Target, the PCF11 protein of Saccharomyces cerevisiae: MDHDTEVIVKDFNSILEELTFNSRPIITTLTKLAEENISCAQYFVDAIESRIEKCMPKQKLYAFYALDSICKNVGSPYTIYFSRNLFNLYKRTYLLVDNTTRTKLINMFKLWLNPNDTGLPLFEGSALEKIEQFLIKASAAALE

Starting antibody Fv, numbered sequentially along each chain: VH: EVQLQQSGAELVKAGASVKLSCPASGLNFEFRAFHWVKQRPEQGLEWIGRIFPSDGNTKFDPKFQGKATITADTSSNTAYLQLSSLTSEDTAVYYCARIAGRGFGYWGQGTTLTVSS VL: DIQMTQSSSSFSVSLGDRVTITCKATEDISNKLAWYQQKPGSAPRLLISGATSLQTGVPSRFSGSGSGKDYTLSITSLQTEDVATYYCQQSKKVPLTFGGGTKLEIK

Predicted complex (target, then binder):
């Protein structure tokens, strides 16, 4: 990693650590950095995935909102890179958070299947199919 | 695995209605949208609309509002396209399509509809 | 509505050529663009989605590029089986819209 990339990634991580509530300005800034620095895309993906894994359950949703914003507004390569671990991150987060947060995660997933009413999903690959199967099983268990 | 076996060719009189079917195989019938696409000779491809079978939610191109009705039956894994008040402009091949990745990766073979006077 | 324009309705091409097909949207579609190949009597076949992502089973001689409003499908060594009509399609907004098609013909 060269010096300029290291500075950009450190700045991104610093801003990401401030995302402790649903902040549109912070999410917009992260999205703009992701758009302007495509060469750093894998590092930004790693940063957001690490934030989701390591932050408090109450804050995990906000990191998912950053992931969502970047995928919706920038698109490639982020939709490809995030899809690789999306199911595992989503499942683990879902299992750790409260019911209010789970409802918001489900709503976000539904929008990933139908962005702008197009019926064409936001992510490529099998990640959304795996999330779908997980949610069906989780819903059935809750009704028992 | 995924197959879209559309109903056979139809010859229908102007003014009548027709219901075309798209039986599908696959575990994701309910969550994945089914799309319908019209193709007239020399006019290319036109998107008609889509349905999510899980809740019956539909969306249409405004040009087909009032002409087309899209339904789905989850018990038979079948999507339907109904066309009403048929005219010669409805003569076309109608495709059902399903998502693979971020595009229509699965297509039925098409149903030829001919509207006679 | 977003209109998709393919500037050429047909190309006369030779085997082995590099072929470039263009597609222009009336507004920014943020790479929400697919390319389809259609041969007479058959349904369209998805080649590329998301402007650049090659569908499984599609030969690597096909590639997609572009951004914003302007997109390109490239074939780097034309084969006989590539003779077909090619359509672009945007998925940014409803209604989903296709380009008018570009037909490849062998000289």
């Amino acid at each position: 990693m060269d010096h300029d990339t290291e500075v950009i990634v450190k700045d991104f991580n610093s801003i990401l650590e401030e995302l402790t509530f649903n902040s549109r300005p912070i999410i917009t800034t992260l999205t703009k950095l992701a758009e302007e620095n495509i060469s750093c895309a894998q590092y930004f993906v790693d940063a957001i995935e690490s934030r989701i894994e390591k932050c408090m359950p109450k804050q995990k949703l906000y990191a998912f909102y950053a992931l969502d914003s970047i995928c919706k507004n920038v698109g490639s390569p982020y939709t490809i890179y995030f899809s690789r671990n999306l199911f595992n991150l989503y499942k683990r987060t879902y299992l750790l958070v409260d019911n209010t947060t789970r409802t918001k995660l489900i709503n976000m997933f539904k929008l990933w299947l139908n962005p702008n009413d197009t019926g064409l999903p936001l992510f490529e690959g099998s990640a959304l199919e795996k999330i779908e199967q997980f949610l069906i099983k989780a819903s059935a268990a809750a009704l028992e | 695995e995924v197959q879209l076996q559309q109903s056979g060719a139809e010859l229908v009189k102007a003014g009548a209605s027709v219901k075309l079917s798209c039986p599908a195989s696959g575990l994701n019938f309910e969550f994945r949208a089914f799309h319908w696409v019209k193709q007239r000779p020399e006019q290319g491809l036109e998107w008609i609309g889509r349905i999510f079978p899980s809740d019956g939610n539909t969306k249409f191109d405004p040009k087909f509002q009032g002409k087309a009705t899209i339904t789905a039956d989850t018990s038979s894994n079948t999507a339907y396209l109904q066309l009403s008040s048929l005219t010669s402009e409805d003569t076309a091949v109608y495709y059902c399509a399903r998502i693979a990745g971020r595009g229509f990766g699965y297509w039925g073979q098409g149903t030829t509809l001919t509207v006679s006077s | 509505d977003i209109q998709m324009t393919q500037s050429s309705s047909s190309f006369s091409v030779s085997l082995g050529d590099r072929v470039t097909i263009t597609c222009k949207a009336t507004e920014d579609i943020s790479n929400k663009l697919a390319w389809y190949q259609q041969k007479p009597g058959s349904a369209p076949r998805l080649l590329i989605s998301g402007a650049t992502s090659l569908q499984t089973g599609v030969p690597s001689r096909f590639s997609g590029s572009g951004s914003g409003k302007d997109y390109t499908l490239s074939i780097t060594s034309l084969q006989t089986e590539d003779v077909a009509t090619y359509y672009c399609q945007q998925s940014k907004k409803v209604p989903l819209t296709f380009g008018g098609g570009t037909k490849l013909e062998i000289k």

All structures and binding effects here were computed rather than measured, and may be mistaken.

## Variant 1: VL 31

Computationally, the binder carrying valine in place of VL Asn31 bound comparably to the starting design, the first reference. Both side chains only grazed target Ser76 from CDR-L1, and asparagine stayed.

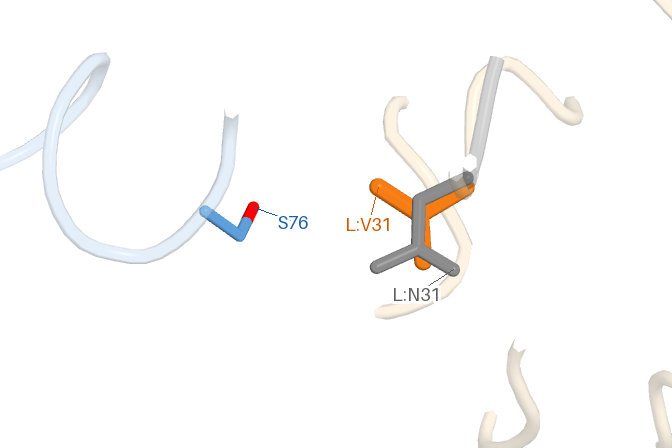
Valine (orange) in place of VL Asn31 (gray), with target Ser76 (blue). Dashes in these pictures mark polar contacts in a single prediction; some don't hold up in repeat predictions, and the text doesn't count them.

## Variant 2: VH 31, 32 and 33

Leucine, serine and glycine in place of VH Phe31, Arg32 and Ala33 were predicted to be strongly unfavorable for binding. In the reference CDR-H1, Phe31 lay against target Leu113, Glu132 and Ile136, Arg32 formed a salt bridge with target Glu129, and Ala33 brushed target Gly119. The variant could not be placed reliably, and no single change could be blamed.

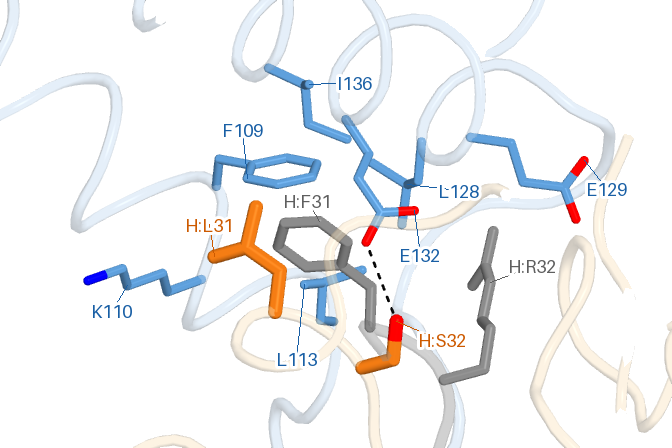
Leucine and serine in place of VH Phe31 and Arg32, with target Leu113, Glu129, Glu132 and Ile136.

## Variant 3: VL 91

Arginine in place of VL Ser91 had a very unfavorable predicted effect on binding. This CDR-L3 serine rested against target Leu120. No dependable pose emerged, perhaps because a long, charged side chain could not fit beside that leucine.

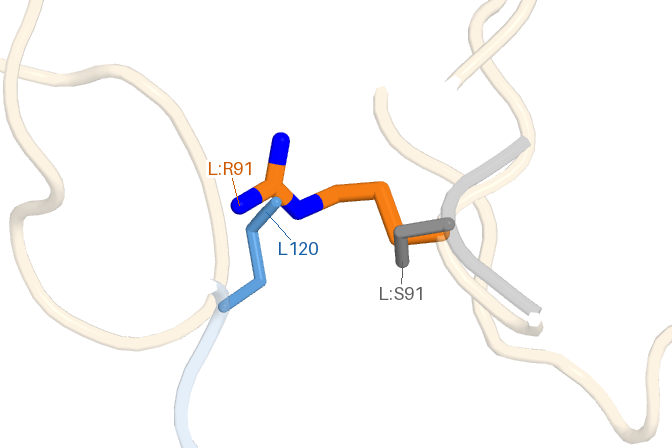
Arginine in place of VL Ser91, overlaid on the reference pose, with target Leu120.

## Variant 4: VH 33 and 52, VL 92

Putting phenylalanine in place of VH Ala33, tryptophan in place of VH Phe52 and glycine in place of VL Lys92 was expected to weaken binding. VH Ala33 had skimmed target Gly119, VH Phe52 in CDR-H2 had covered target Asn114 and Gly119, and the VL Lys92 backbone had hydrogen-bonded to target Asn116. Crowding near Gly119 was plausible, but the new pose was uncertain and the changes were not separated.

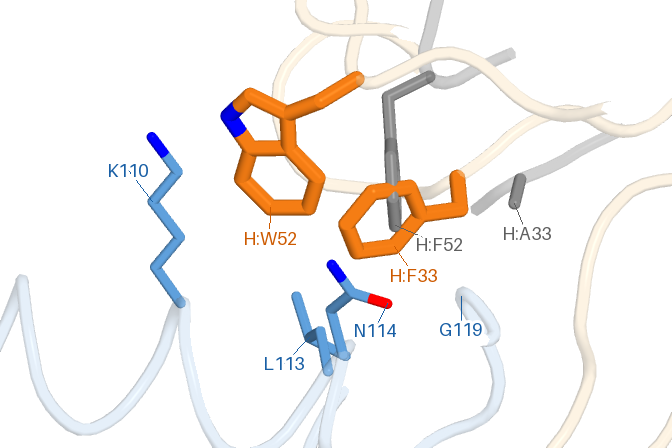
Tryptophan and phenylalanine in place of VH Phe52 and Ala33, with target Leu113, Asn114 and Gly119.

## Variant 5: VH 102

Lysine in place of VH Arg102 was predicted to preserve the reference's affinity. The CDR-H3 arginine lay along target Leu122, Phe123 and Glu124, whereas lysine kept Glu124 and hydrogen-bonded to target Thr79. The trade appeared even, and arginine stayed.

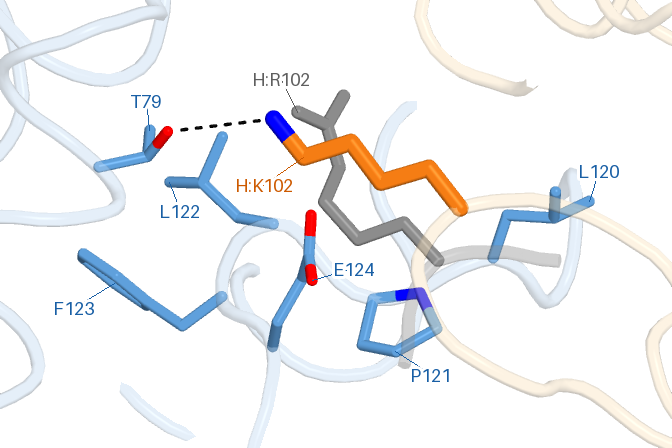
Lysine in place of VH Arg102, with target Thr79 and Leu120 through Glu124.

## Variant 6: VH 33 and 101, VL 30

Engineered into the reference, serine in place of VH Ala33, aspartate in place of VH Gly101 and tyrosine in place of VL Ser30 tightened predicted binding. All three were carried forward.

VH Ser33 turned a glancing contact with target Gly119 into packing and a hydrogen bond to its backbone. VL Tyr30 reached target Asn73, where serine had made no steady contact. VH Gly101 had scarcely met target Pro121, while aspartate pressed against target Glu124 despite their like charges. The new contacts may have outweighed that repulsion, but no change could be credited alone.

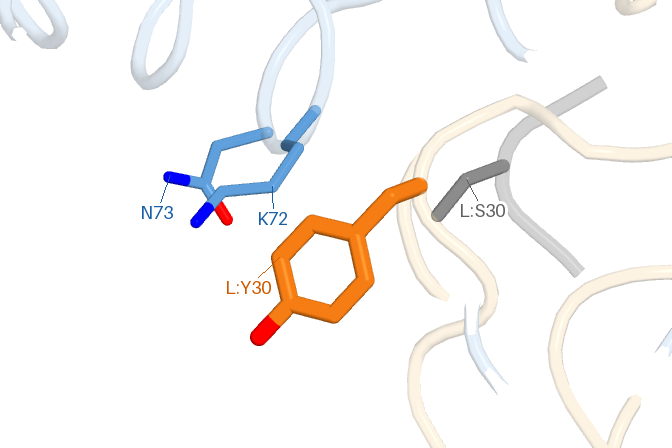
Tyrosine in place of VL Ser30, with target Lys72 and Asn73.

## Variant 7: VL 91

Computationally, the binder carrying lysine in place of VL Ser91 bound far less well than the reference. Serine had sat against target Leu120, and lysine, like arginine, left the pose unresolved. This again suggested a site unsuited to length or charge.

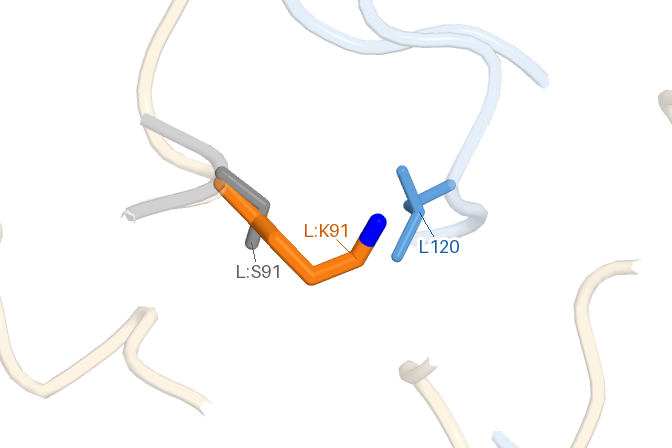
Lysine in place of VL Ser91, overlaid on the reference pose, with target Leu120.

## Variant 8: VH 33

Tyrosine in place of VH Ser33 was predicted to be highly unfavorable for binding. Serine had nestled against target Gly119 and hydrogen-bonded to its backbone. The variant had no reliable pose, probably because a ring needed more room than this close approach allowed.

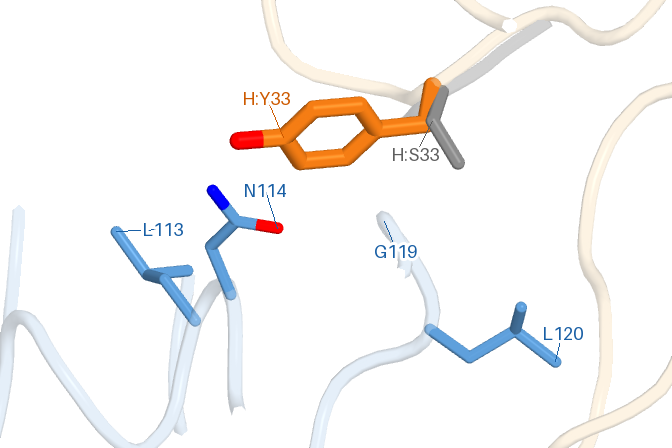
Tyrosine in place of VH Ser33, overlaid on the reference pose, with target Asn114, Gly119 and Leu120.

## Variant 9: VH 102

Phenylalanine in place of VH Arg102 had a strongly favorable predicted effect on binding and entered the reference. Arginine had by now formed a hydrogen bond to target Thr79 and a salt bridge with target Glu124. Phenylalanine gave these up to lie across target Leu122, Phe123 and Glu124, and VL Asn31 gained a hydrogen bond to the target Ser76 backbone. A flat ring apparently suited this partly hydrophobic patch better than a flexible, charged chain.

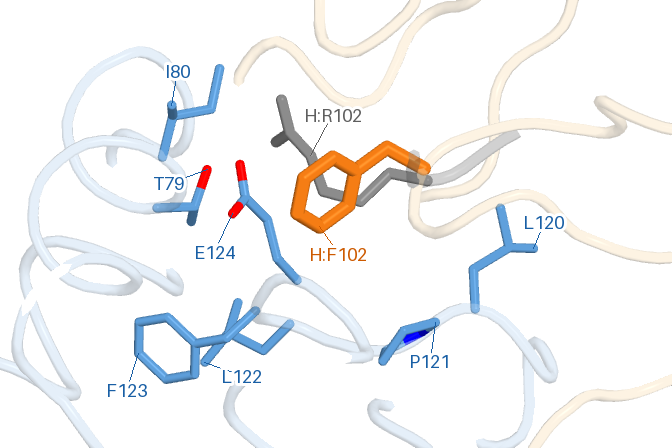
Phenylalanine in place of VH Arg102, with target Thr79, Leu122, Phe123 and Glu124.

## Variant 10: VH 102

Putting methionine in place of VH Phe102 was expected to make binding weaker. Methionine still met target Phe123 and Glu124 but lost Leu122, and the bond from VL Asn31 to target Ser76 disappeared. Hydrophobicity alone seemed insufficient.

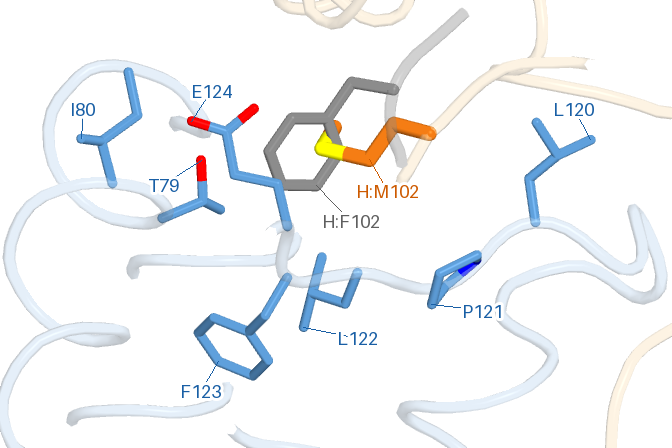
Methionine in place of VH Phe102, with target Leu122, Phe123 and Glu124.

## Variant 11: VH 102

Valine in place of VH Phe102 was predicted to reduce affinity relative to the reference. Valine touched target Pro121 and Glu124 but missed Leu122 and Phe123. A hydrogen bond gained between VL Ser53 and target Glu124 apparently did not make up for the ring.

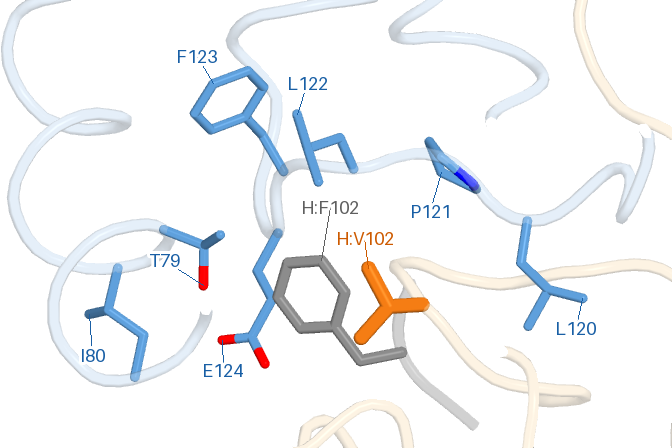
Valine in place of VH Phe102, with target Pro121 through Glu124.

## Variant 12: VL 96

Engineered into the reference, phenylalanine in place of VL Leu96 greatly loosened predicted binding. The CDR-L3 leucine had leaned on target Thr118. The variant found no trustworthy pose, possibly because the larger, rigid ring crowded the target loop.

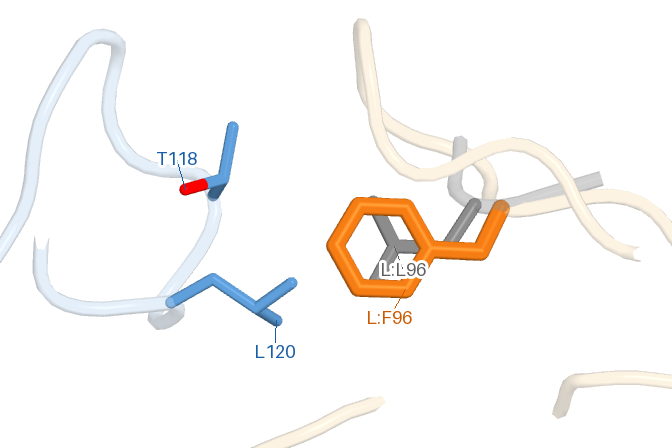
Phenylalanine in place of VL Leu96, with target Thr118 and Leu120.

## Variant 13: VH 31, VL 30 and 94

Computationally, the binder carrying aspartate in place of VH Phe31, serine in place of VL Tyr30 and leucine in place of VL Val94 bound comparably to the reference, which was retained.

VH Asp31 lost the ring's contacts with target Leu113, Leu128, Glu129 and Glu132 and sat near the like charge of Glu129. VL Asp28 similarly approached target Glu35. VL Ser30 still touched target Asn73 and added a hydrogen bond to its backbone, while VL Leu94 kept valine's contacts with target Asp117 and Thr118. The contacts did not readily explain why the losses were tolerated.

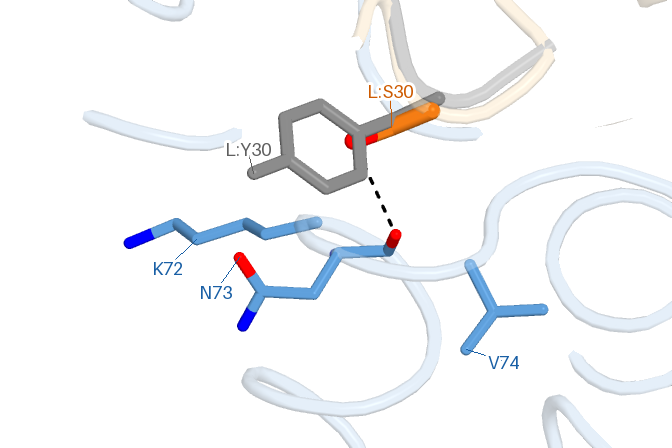
Serine in place of VL Tyr30, with target Lys72, Asn73 and Val74.

## Variant 14: VL 92

Asparagine in place of VL Lys92 was predicted to be favorable for binding and was carried forward. Both CDR-L3 residues hydrogen-bonded to target Asn116 through their own backbone, so the local contacts did not explain the gain. Elsewhere, VH Arg32 settled against target Gly125.

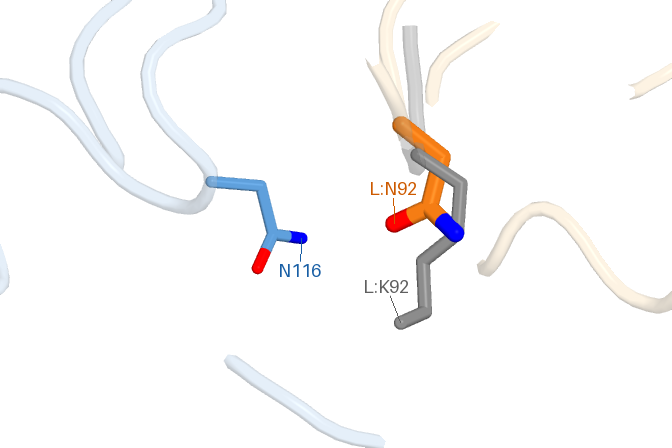
Asparagine in place of VL Lys92, with target Asn116.

## Variant 15: VL 50

Valine in place of VL Gly50 had a neutral predicted effect on binding. The CDR-L2 backbone kept its hydrogen bond to target Ser76, and valine added packing there without evident benefit. Glycine stayed.

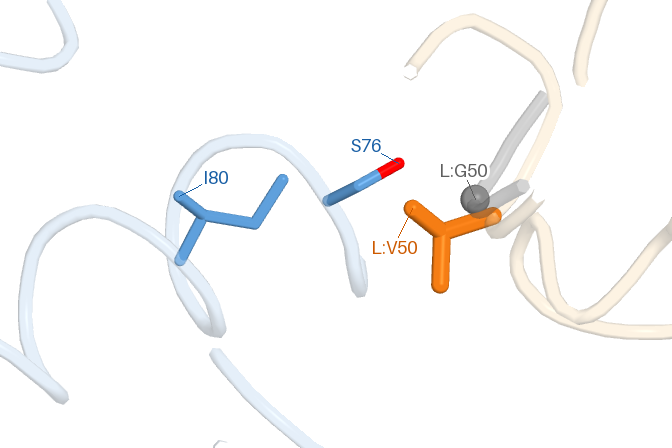
Valine in place of VL Gly50, with target Ser76 and Ile80.

## Variant 16: VL 91, 94 and 96

Putting aspartate, threonine and phenylalanine in place of VL Ser91, Val94 and Leu96 was expected to make binding much weaker. The original residues had cradled target Asp117, Thr118 and Leu120, and the variant could not be positioned with confidence. VL Phe96 had been very damaging alone, so the effects of the other two changes remained unknown.

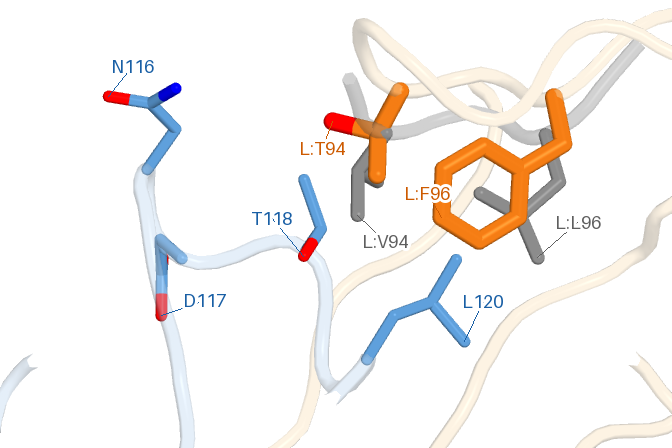
Threonine and phenylalanine in place of VL Val94 and Leu96, with target Asp117, Thr118 and Leu120.

## Variant 17: VH 99

Tyrosine in place of VH Ile99 was predicted to reduce affinity sharply relative to the reference. The CDR-H3 isoleucine had made a hydrophobic contact with target Leu120. No clear pose emerged, suggesting too little room for a larger ring with a polar tip.

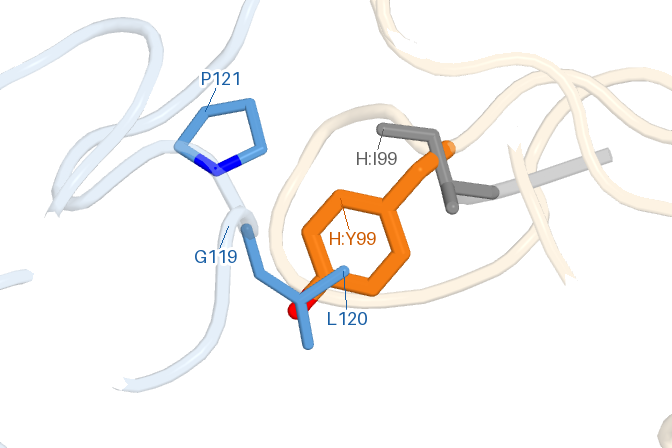
Tyrosine in place of VH Ile99, with target Gly119, Leu120 and Pro121.

## The final design and what the target favored

Variant 14 was the best overall, with a confidently modelled interface and far better predicted binding than the start. It carried the changes to VH Ser33, Asp101 and Phe102 and to VL Tyr30 and Asn92.

Final sequence: VH: EVQLQQSGAELVKAGASVKLSCPASGLNFEFRSFHWVKQRPEQGLEWIGRIFPSDGNTKFDPKFQGKATITADTSSNTAYLQLSSLTSEDTAVYYCARIADFGFGYWGQGTTLTVSS VL: DIQMTQSSSSFSVSLGDRVTITCKATEDIYNKLAWYQQKPGSAPRLLISGATSLQTGVPSRFSGSGSGKDYTLSITSLQTEDVATYYCQQSNKVPLTFGGGTKLEIK

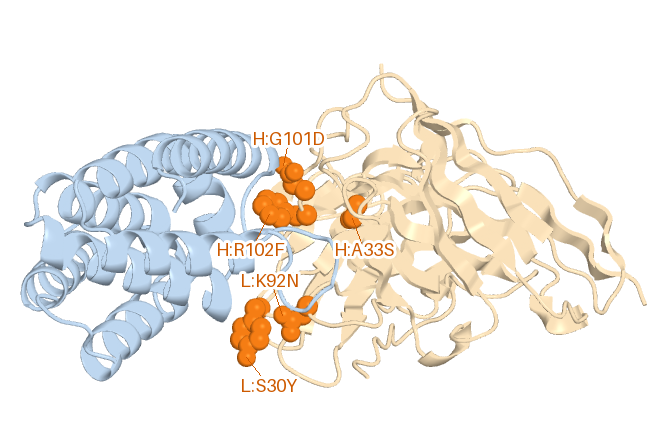
The final complex, with the target in pale blue, the binder in pale orange and side chains differing from the start as orange spheres.

The predictions favored a close fit around the target loop from Asn114 to Phe123. The clearest gain came from an aromatic ring at VH 102, lying across target Leu122, Phe123 and Glu124. Charged and aliphatic side chains did less well there.

Around target Thr118, Gly119 and Leu120, the predictions favored small serines at VH 33 and VL 91, and aliphatic isoleucine and leucine at VH 99 and VL 96. They argued against aromatic rings at VH 33, VH 99 and VL 96, and against long basic side chains at VL 91. Asparagine was preferred to lysine at VL 92.

In the final model, VH Arg50 and Lys59 formed salt bridges with target Asp117, and VH Phe52 covered target Asn114 and Gly119, though none was tested alone. VL 31 and VL 50, beside target Ser76, were forgiving, each accepting valine with little predicted effect.